Reading nanobody variants against a DUF4363 protein

The target is a DUF4363 domain-containing protein from a Pyrinomonadaceae bacterium: MKKLLLPIALLSCLAFAGCSKDAEIESFITEFETVTQTMTSKIESGDAEGAKKVFDEKKESLKASWDGIKGARGFQVSEESKKKLMASVTKNVTALSGAVMKGAMKGGNANDMKSLLKEYQDIFKM

The starting binder is a nanobody, numbered sequentially along its chain: QVQLVESGGGLVQAEGSLRLSCLVSGDLIRIATMGWYRQAPGKQREFVARITTDGDTNYADSVRGRFTISKDNSKKTLYLQMGSLQPEDTAVYYCRLDFFDAYWGQGTQVTVSS

Structure prediction before any mutation:
């Protein structure tokens, strides 16, 4: 079995037996990345309608998952989880935005793709 | 890892205008609540303005109608447009980001001469 050394934001979580929100954050990241990568691939292959269907199917689950973590106190979240979430949001928003921009430049349904991108970003609303 | 860099401070005459900027590392500006605080000499740091991820804004009573908070997600920049400046607005202005924890910039000095 591989030794998994989460070097651990034990420092930021010393008052707890582990960081109580880390698992929920990891679950959000997994779902968020899967949905985003699928949407990005479909847009890049010219299937903007398929990308919207993927998002519509998952958007309530993503919003609920985000709502469950967005209010967490810093002591409930390891530094590693904060870094992973920041990196995941940056990477995936950039990738989808880039795919949408490319699709719009090719004369696709630019307004529909921009609207989809706005709906996607609404996952993070308070 | 979170970096906030303020700029745009300086010396300005009363009734003048100034725009502060805060460059935010990464894409955090899209998912974090952002704000401006200020600290005058000998005083506690006080709230100035806040903007949420969906663009809702709140202002301290002392600046309402004179200051406007805004952001540009594509430029990763938070702004504070300050108008009708008075000597009482003289302070170090701090950018703040809330992402599980509060993060602060180093501050930028604003000095309003009479």
């Amino acid at each position: 079995m591989k030794k998994l050394l989460l070097p651990i934001a034990l420092l930021s979580c010393l008052a707890f037996a582990g960081c109580s929100k880390d698992a929920e954050i990891e679950s959000f990241i997994t779902e968020f990345e899967t949905v985003t990568q699928t949407m990005t691939s479909k847009i890049e292959s010219g299937d903007a309608e398929g990308a919207k269907k993927v998002f519509d199917e998952k958007k309530e689950s993503l919003k609920a998952s985000w709502d469950g973590i967005k209010g967490a106190r810093g002591f409930q979240v390891s530094e590693e989880s904060k870094k992973k979430l920041m990196a995941s949001v940056t990477k995936n928003v950039t990738a989808l935005s880039g795919a949408v921009m490319k699709g719009a430049m090719k004369g696709g349904n630019a307004n529909d793709m921009k609207s989809l991108l706005k709906e996607y970003q609404d996952i993070f609303k308070m | 890892q979170v970096q906030l860099v303020e700029s745009g401070g300086g010396l300005v005459q009363a009734e003048g205008s100034l725009r502060l900027s805060c460059l935010v590392s990464g894409d955090l500006i899209r998912i974090a609540t952002m704000g401006w605080y200020r600290q005058a000499p000998g005083k506690q740091r006080e709230f100035v303005a806040r903007i949420t991820t969906d663009g809702d804004t709140n202002y301290a009573d002392s600046v309402r109608g004179r200051f406007t908070i805004s952001k540009d997600n594509s430029k990763k920049t938070l702004y504070l447009q300050m108008g009708s400046l008075q000597p009482e607005d003289t302070a170090v202005y701090y950018c703040r980001l809330d992402f599980f924890d509060a993060y602060w910039g180093q501050g930028t000095q604003v000095t309003v001469s009479s």

All structures and binding effects here are computed predictions, not measurements.

Are G26Y, D27V and F100H together predicted to be beneficial, detrimental or neutral? In the binder's CDR1, G26 grazes target T90, while D27 rests against it and hydrogen-bonds to it through the backbone. In CDR3, F100 nestles among target I25, A72, V77, K82 and L85, with a backbone bond to G74. Detrimental, so the starting design remains the baseline. The pose shifts: Y26 finds no steady partner, V27 meets target V93, and H100 lies against target W66, K82 and L85. A smaller, more polar ring may suit this largely greasy pocket less well.

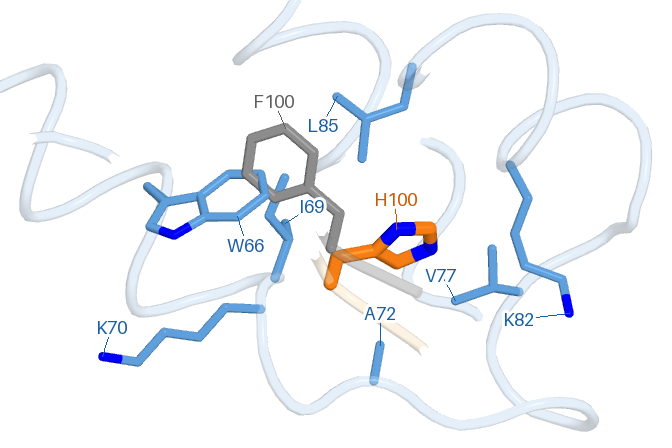
F100H near target W66, K82 and L85, with the old binder laid onto the new pose, the old side chain gray, the new one orange and target residues blue. Only one of the repeated predictions is pictured each time, with dashes for its possible hydrogen bonds; the discussion ignores those that don't recur across predictions.

If we introduce G26P, T53H and F99S, should we expect improvement? Besides G26 at the edge, these replace T53 in CDR2, which hydrogen-bonds to the backbone of target F124, and F99 in CDR3, which lies on target K82, L85 and M86. No, expect a steep decline. The binder cannot be placed reliably. Serine gives up a large nonpolar surface, though the other replacements may also contribute.

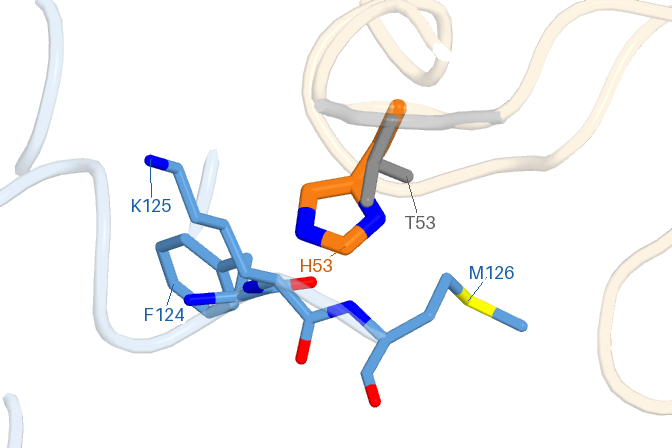
T53H near target F124, K125 and M126, laid onto the earlier pose.

Do L28W, I31Y and F100M give tighter, looser or the same binding? In CDR1, L28 touches target M86 and I31 touches target W66, V89 and F124, while F100 fills its pocket. Looser, by prediction. W28 adds a hydrogen bond to target T90, but Y31 loses target W66 and M100 loses target I25 and L85. Flexible methionine may fill the pocket less well than a ring.

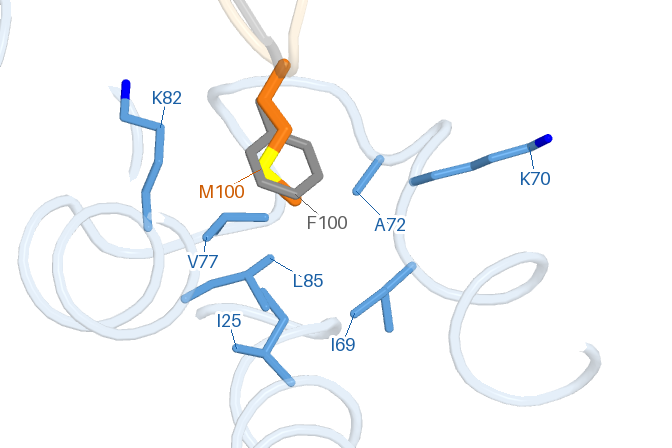
F100M among target I25, A72, V77, K82 and L85.

Consider R30K and F100D, where the binder's R30 in CDR1 leans on target V93 and F100 sits in the pocket. Do they raise, lower or preserve binding? They are predicted to lower it sharply, and no dependable complex emerges. Lysine keeps the positive charge, so the likelier problem is burying aspartate among nonpolar side chains.

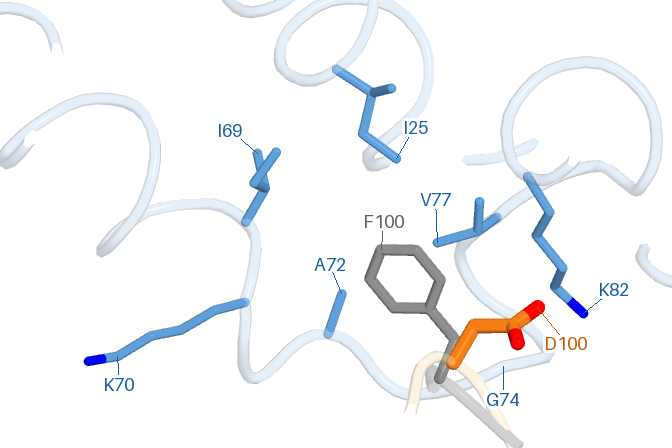
F100D near target I25, A72, V77 and K82, laid onto the earlier pose.

How does a variant with D27V, R30W and D101G stack up against the baseline? D27 and R30 contact target T90 and V93 respectively, and D101 in CDR3 forms a salt bridge with target K82, near the like charge of target E79. It is predicted to fall behind. W30 spreads over target V93, Q121 and F124, but V27 trades its hydrogen bond for contact with target M86, G101 has no steady partner, and the binder's F100 loses its backbone bond. The added nonpolar contact apparently does not repay these losses.

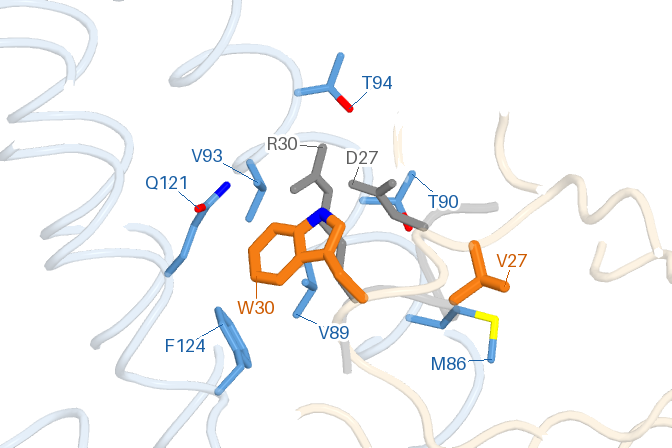
R30W and D27V near target M86, T90, V93, Q121 and F124.

Would we regret ordering R30K, I31Y and F100L? They alter the binder's contacts with target V93, with the patch around target F124, and with the pocket. Probably, since predicted binding gets much worse. No convincing pose is found. Leucine is nonpolar, so greasiness alone may not satisfy the pocket, but its effect cannot be separated from the CDR1 replacements.

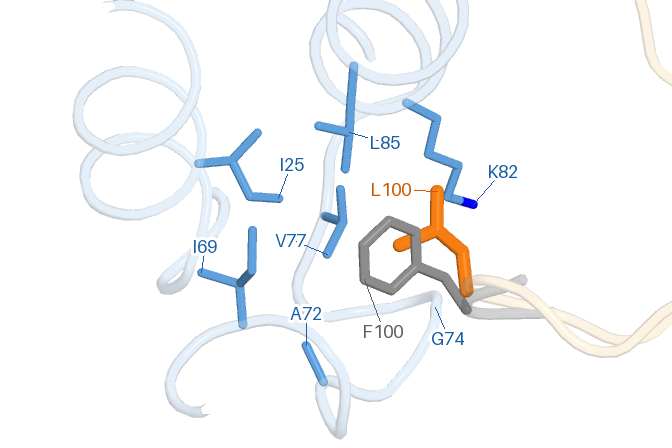
F100L near target I25, A72, V77 and L85, laid onto the earlier pose.

Which label fits G26Q, F99L and D101V: beneficial, detrimental or neutral? G26 skims target T90, F99 covers target K82, L85 and M86, and D101 pairs with target K82. Roughly neutral, as modelled, and the baseline stays. In a shifted pose, Q26 rests on target T90, L99 on target W66, M86 and F124, and V101 on target K82 and M86. Nonpolar packing seems able to stand in for the salt bridge.

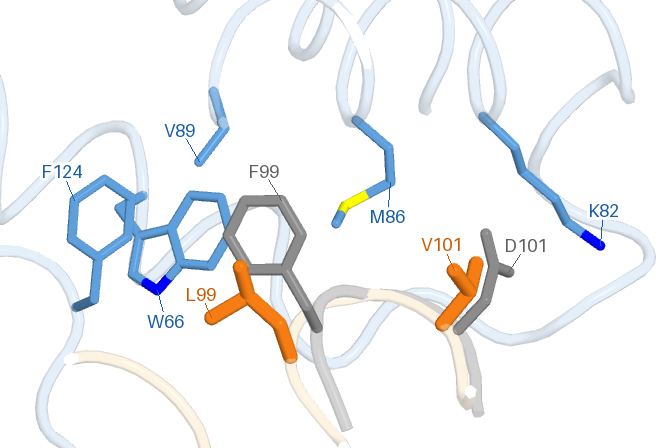
F99L and D101V near target W66, K82, M86 and F124, with the old binder laid onto the new pose.

Should we expect I31F, F99Q and D101S to improve the binder? I31 and F99 cover the target's nonpolar surface around V89 and L85, and D101 supplies the salt bridge. No, expect a large decline. The model settles on no clear arrangement. Polar glutamine may be a poor cover for that surface, and serine offers neither charge nor much packing.

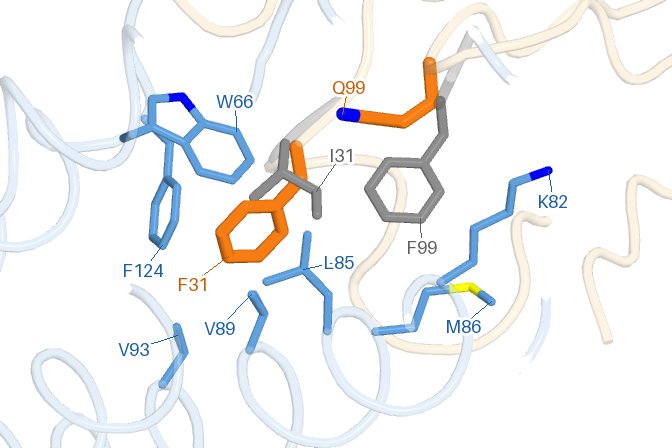
I31F and F99Q near target W66, L85, M86, V89 and F124, laid onto the earlier pose.

What is the verdict on I31L, T53S and F99L: tighter, looser or the same? I31 meets target W66, V89 and F124, T53 bonds to the target's F124 backbone, and F99 meets target K82, L85 and M86. About the same in prediction, so nothing is carried forward. L31 keeps isoleucine's partners, S53 only brushes target F124, and L99 keeps target M86, which the binder's Y103 now also touches. These conservative replacements probably preserve enough of the fit.

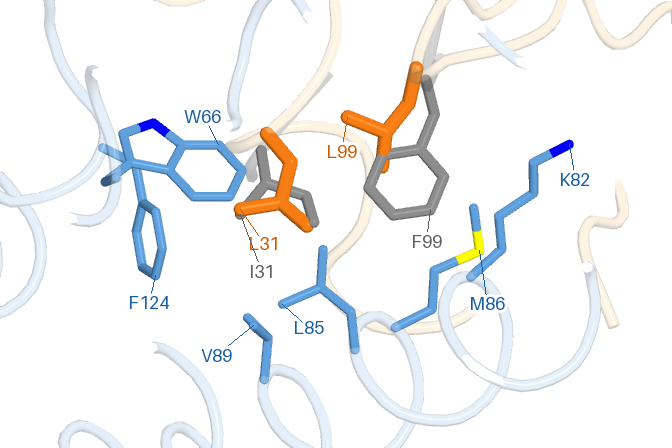
I31L and F99L near target W66, M86, V89 and F124.

Now take F99M and F100E, replacing the neighboring binder rings that flank target K82 and L85. Is binding raised, lowered or preserved? Greatly lowered, the prediction says, with no trustworthy pose. Glutamate, like aspartate, probably pays heavily for shedding water in the pocket, despite the target's nearby lysines.

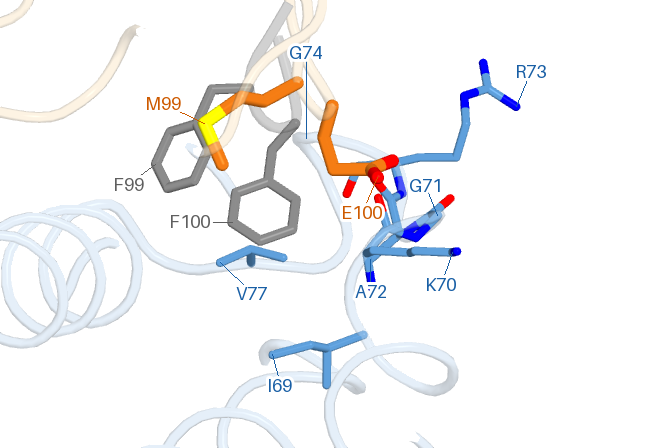
F100E and F99M with target I69, K70, A72 and V77, laid onto the earlier pose.

Where do I31F and D101W stand against the baseline? I31 sits on target W66, V89 and F124, and D101 pairs with target K82. Roughly level in predicted binding, so the baseline holds. The binder shifts, putting F31 against target V93, Y120, Q121 and F124, and W101 against target V77, K82, L85 and M86. The broad rings may offset the lost salt bridge and the lost hydrogen bond from the binder's T53.

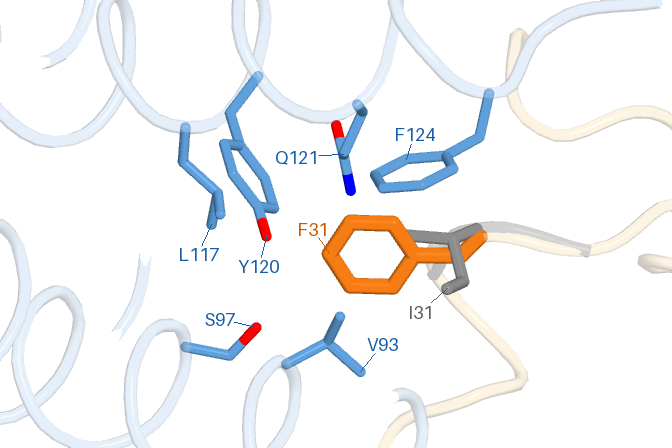
I31F near target V93, Y120, Q121 and F124, with the old binder laid onto the new pose.

Are L28I and R30S an order we would regret, given that L28 touches target M86 and R30 touches target V93? Probably, as binding is predicted to worsen. I28 reaches target M86 and V89, and S30 meets target Q121, while the binder's F100 loses its backbone bond to target G74. Changes in CDR1 may thus disturb the seating of CDR3.

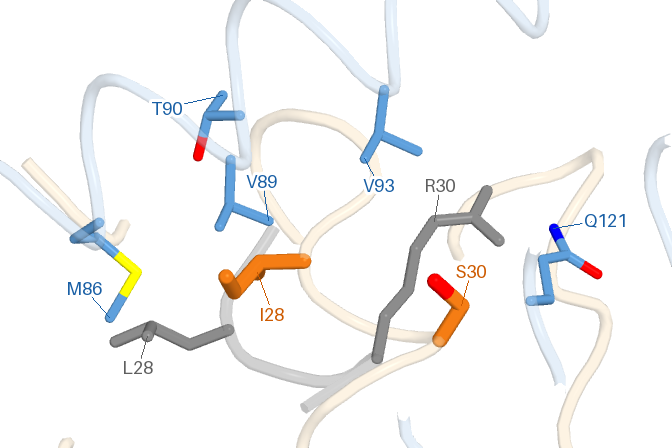
L28I and R30S near target M86, V89, V93 and Q121.

Would you call G26Q, T53L and F99M beneficial, detrimental or neutral? G26 is marginal to target T90, T53 bonds to the backbone of target F124, and F99 lies across target K82, L85 and M86. Detrimental, as computed. Q26 stays marginal, L53 touches target F124 without a hydrogen bond, and M99 retains only target M86. Similar contact losses were tolerated with S53 and L99, so side-chain shape may matter more than the lost bond.

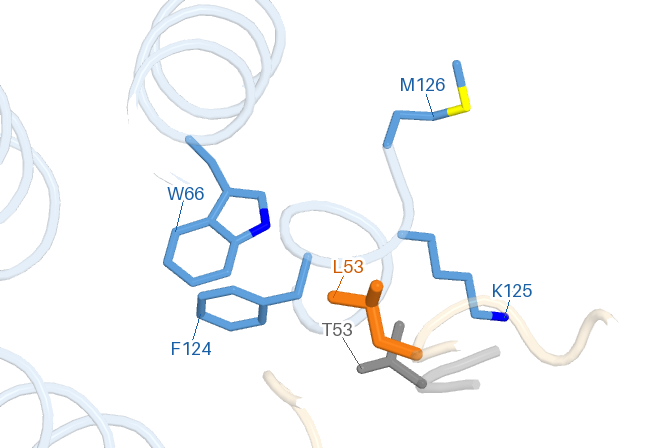
T53L near target F124, K125 and M126.

If we introduce I31T, T53D and D54E, should binding improve? I31 and T53 both meet target F124, and D54 in CDR2 rests against target K125. No, expect it to fall a long way. The placement of the binder becomes uncertain. Threonine makes a nonpolar contact more polar, and aspartate may put a charge against the target's backbone carbonyls, either of which could be costly.

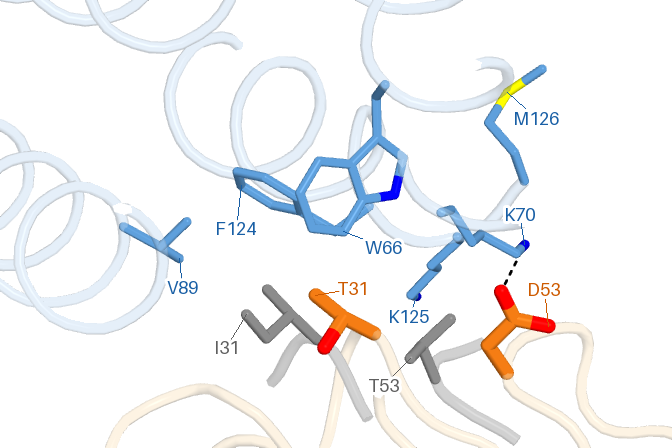
I31T and T53D near target W66, V89, F124 and K125.

Tighter, looser or the same for I31L and T53N, which replace the contact with target W66, V89 and F124 and the bond to the F124 backbone? Looser, the model suggests. N53 keeps the hydrogen bond, while L31 loses target W66. Since leucine appeared in a level variant, asparagine may fit less well, though the contacts do not show why.

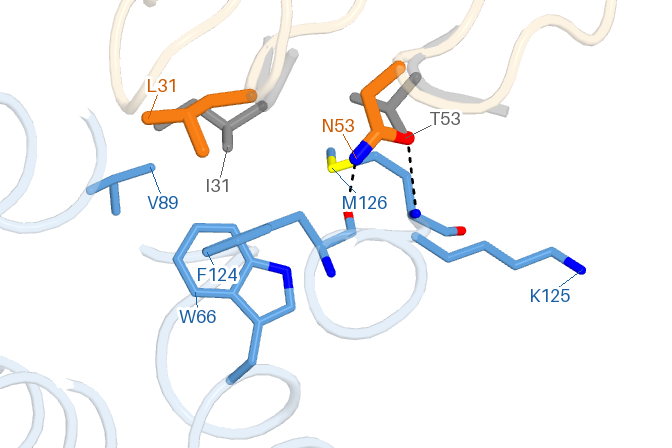
I31L and T53N near target W66, V89 and F124.

Consider L28I and R30T, again at the binder residues facing target M86 and V93. Do they raise, lower or preserve binding? They lower it, by prediction. I28 keeps target M86, and T30 touches target F124 instead of V93. Isoleucine is common to both of these paired variants, so its branching near the backbone may suit the loop poorly, but it is never tested alone.

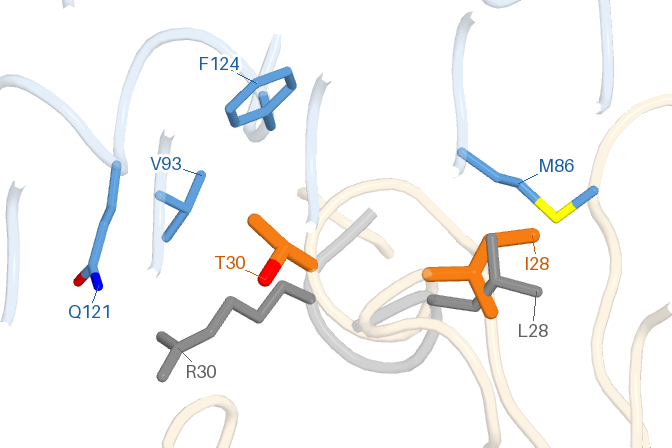
R30T and L28I near target M86, V93, Q121 and F124.

How do D54G and F99Y compare with the baseline? D54 rests against target K125, and F99 against target K82, L85 and M86. They come out ahead in predicted binding, and both enter the new baseline. G54 scarcely reaches target K125. Y99 keeps contact with target K82 and L85 and hydrogen-bonds to the backbone of target K82 and M86. A ring with a polar anchor is a plausible source of the gain, although glycine may contribute.

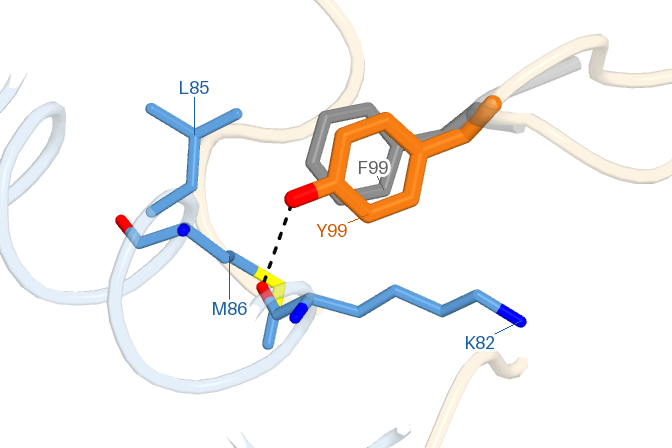
F99Y near target K82, L85 and M86.

Would we regret Y99F and Y103S? Y99 makes those backbone bonds, and Y103, at the end of CDR3, only grazes target K82. Probably, for predicted binding gets worse, and both tyrosines stay. The pose shifts, F99 moves onto target W66, M86, V89 and F124 without the hydrogen bonds, and S103 has no lasting contact. This fits a useful role for the Y99 hydroxyl, though the loss of Y103 could matter too.

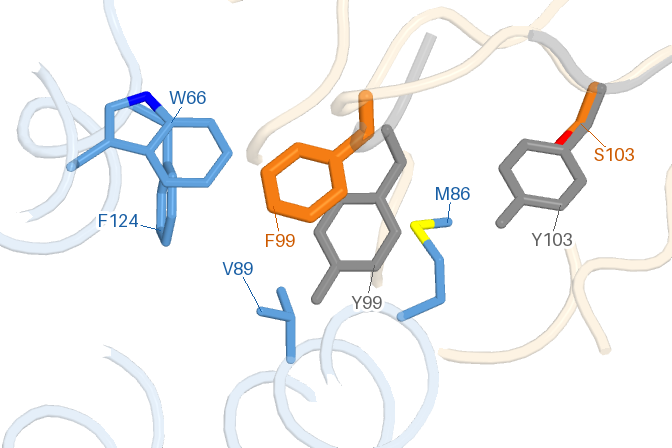
Y99F and Y103S with target W66, M86, V89 and F124, with the old binder laid onto the new pose.

Are R30S, G54D and F100Y beneficial, detrimental or neutral? R30 leans on target V93, G54 is barely within reach of target K125, and F100 contacts target A72, V77, K82 and L85, with its backbone bond to G74. Beneficial in prediction, and all are carried forward. In a shifted pose, Y100 lies against target K70, R73, K82, L85 and M86 and hydrogen-bonds with target A72 and R73. The restored D54 forms a salt bridge with target K125, S30 skims target Q121, and the binder's D27 now bonds to target T94 and S97. Tyrosine plausibly suits a nonpolar pocket with a polar rim, but the credit cannot be divided.

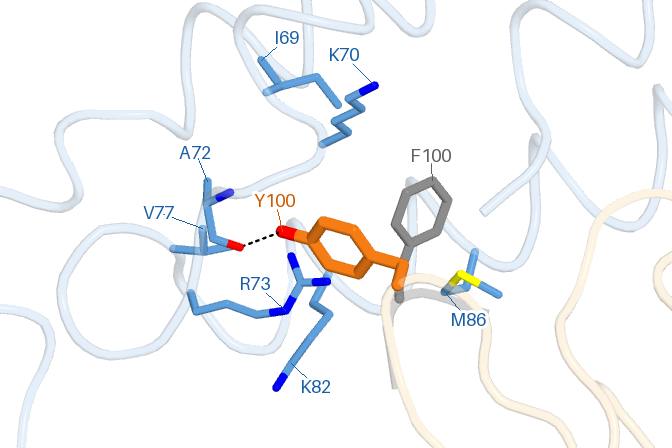
F100Y among target K70, A72, R73, K82 and M86, with the old binder laid onto the new pose.

This is the best design overall, differing from the start by R30S, F99Y and F100Y, with a confidently modelled interface and far better predicted binding: QVQLVESGGGLVQAEGSLRLSCLVSGDLISIATMGWYRQAPGKQREFVARITTDGDTNYADSVRGRFTISKDNSKKTLYLQMGSLQPEDTAVYYCRLDYYDAYWGQGTQVTVSS

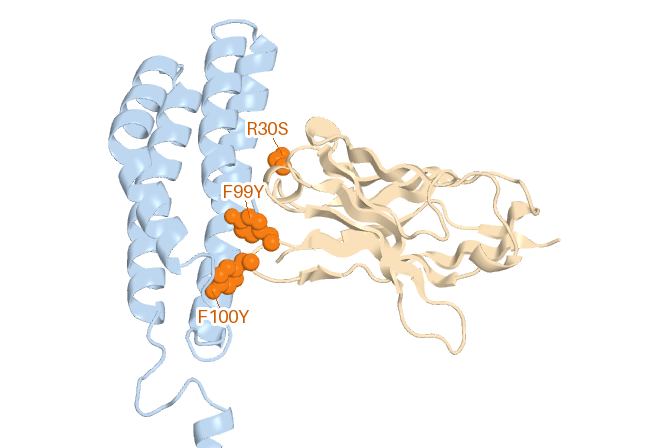
The final complex, with the target pale blue, the binder pale orange and the side chains that differ from the start as orange spheres.

So what does this target want? The predictions favor aromatic rings with hydrogen-bonding tips at binder positions 99 and 100. In the final pose, Y99 covers target W66, M86, V89 and F124 through M126, now bonding to the F124 backbone, while Y100 sits between the target's loop around A72 and its helix around L85. Binder position 31 does best with a nonpolar side chain, with I31 lying against target V93, Q121, F124 and K125.

Around this core, the predictions favor keeping the binder's D27 for hydrogen bonds to target T94 and S97, L28 against target T90, a small residue such as threonine at 53, and D54 opposite target K125. The binder's T33 adds a bond to the target's M126 backbone, and Y103 rests on target M86. Binder position 30 can be small in this pose, and 101 tolerates valine or tryptophan. The predictions disfavor acidic or non-aromatic residues at 100, and serine or glutamine at 99, with the caution that every one of these was tried alongside other replacements.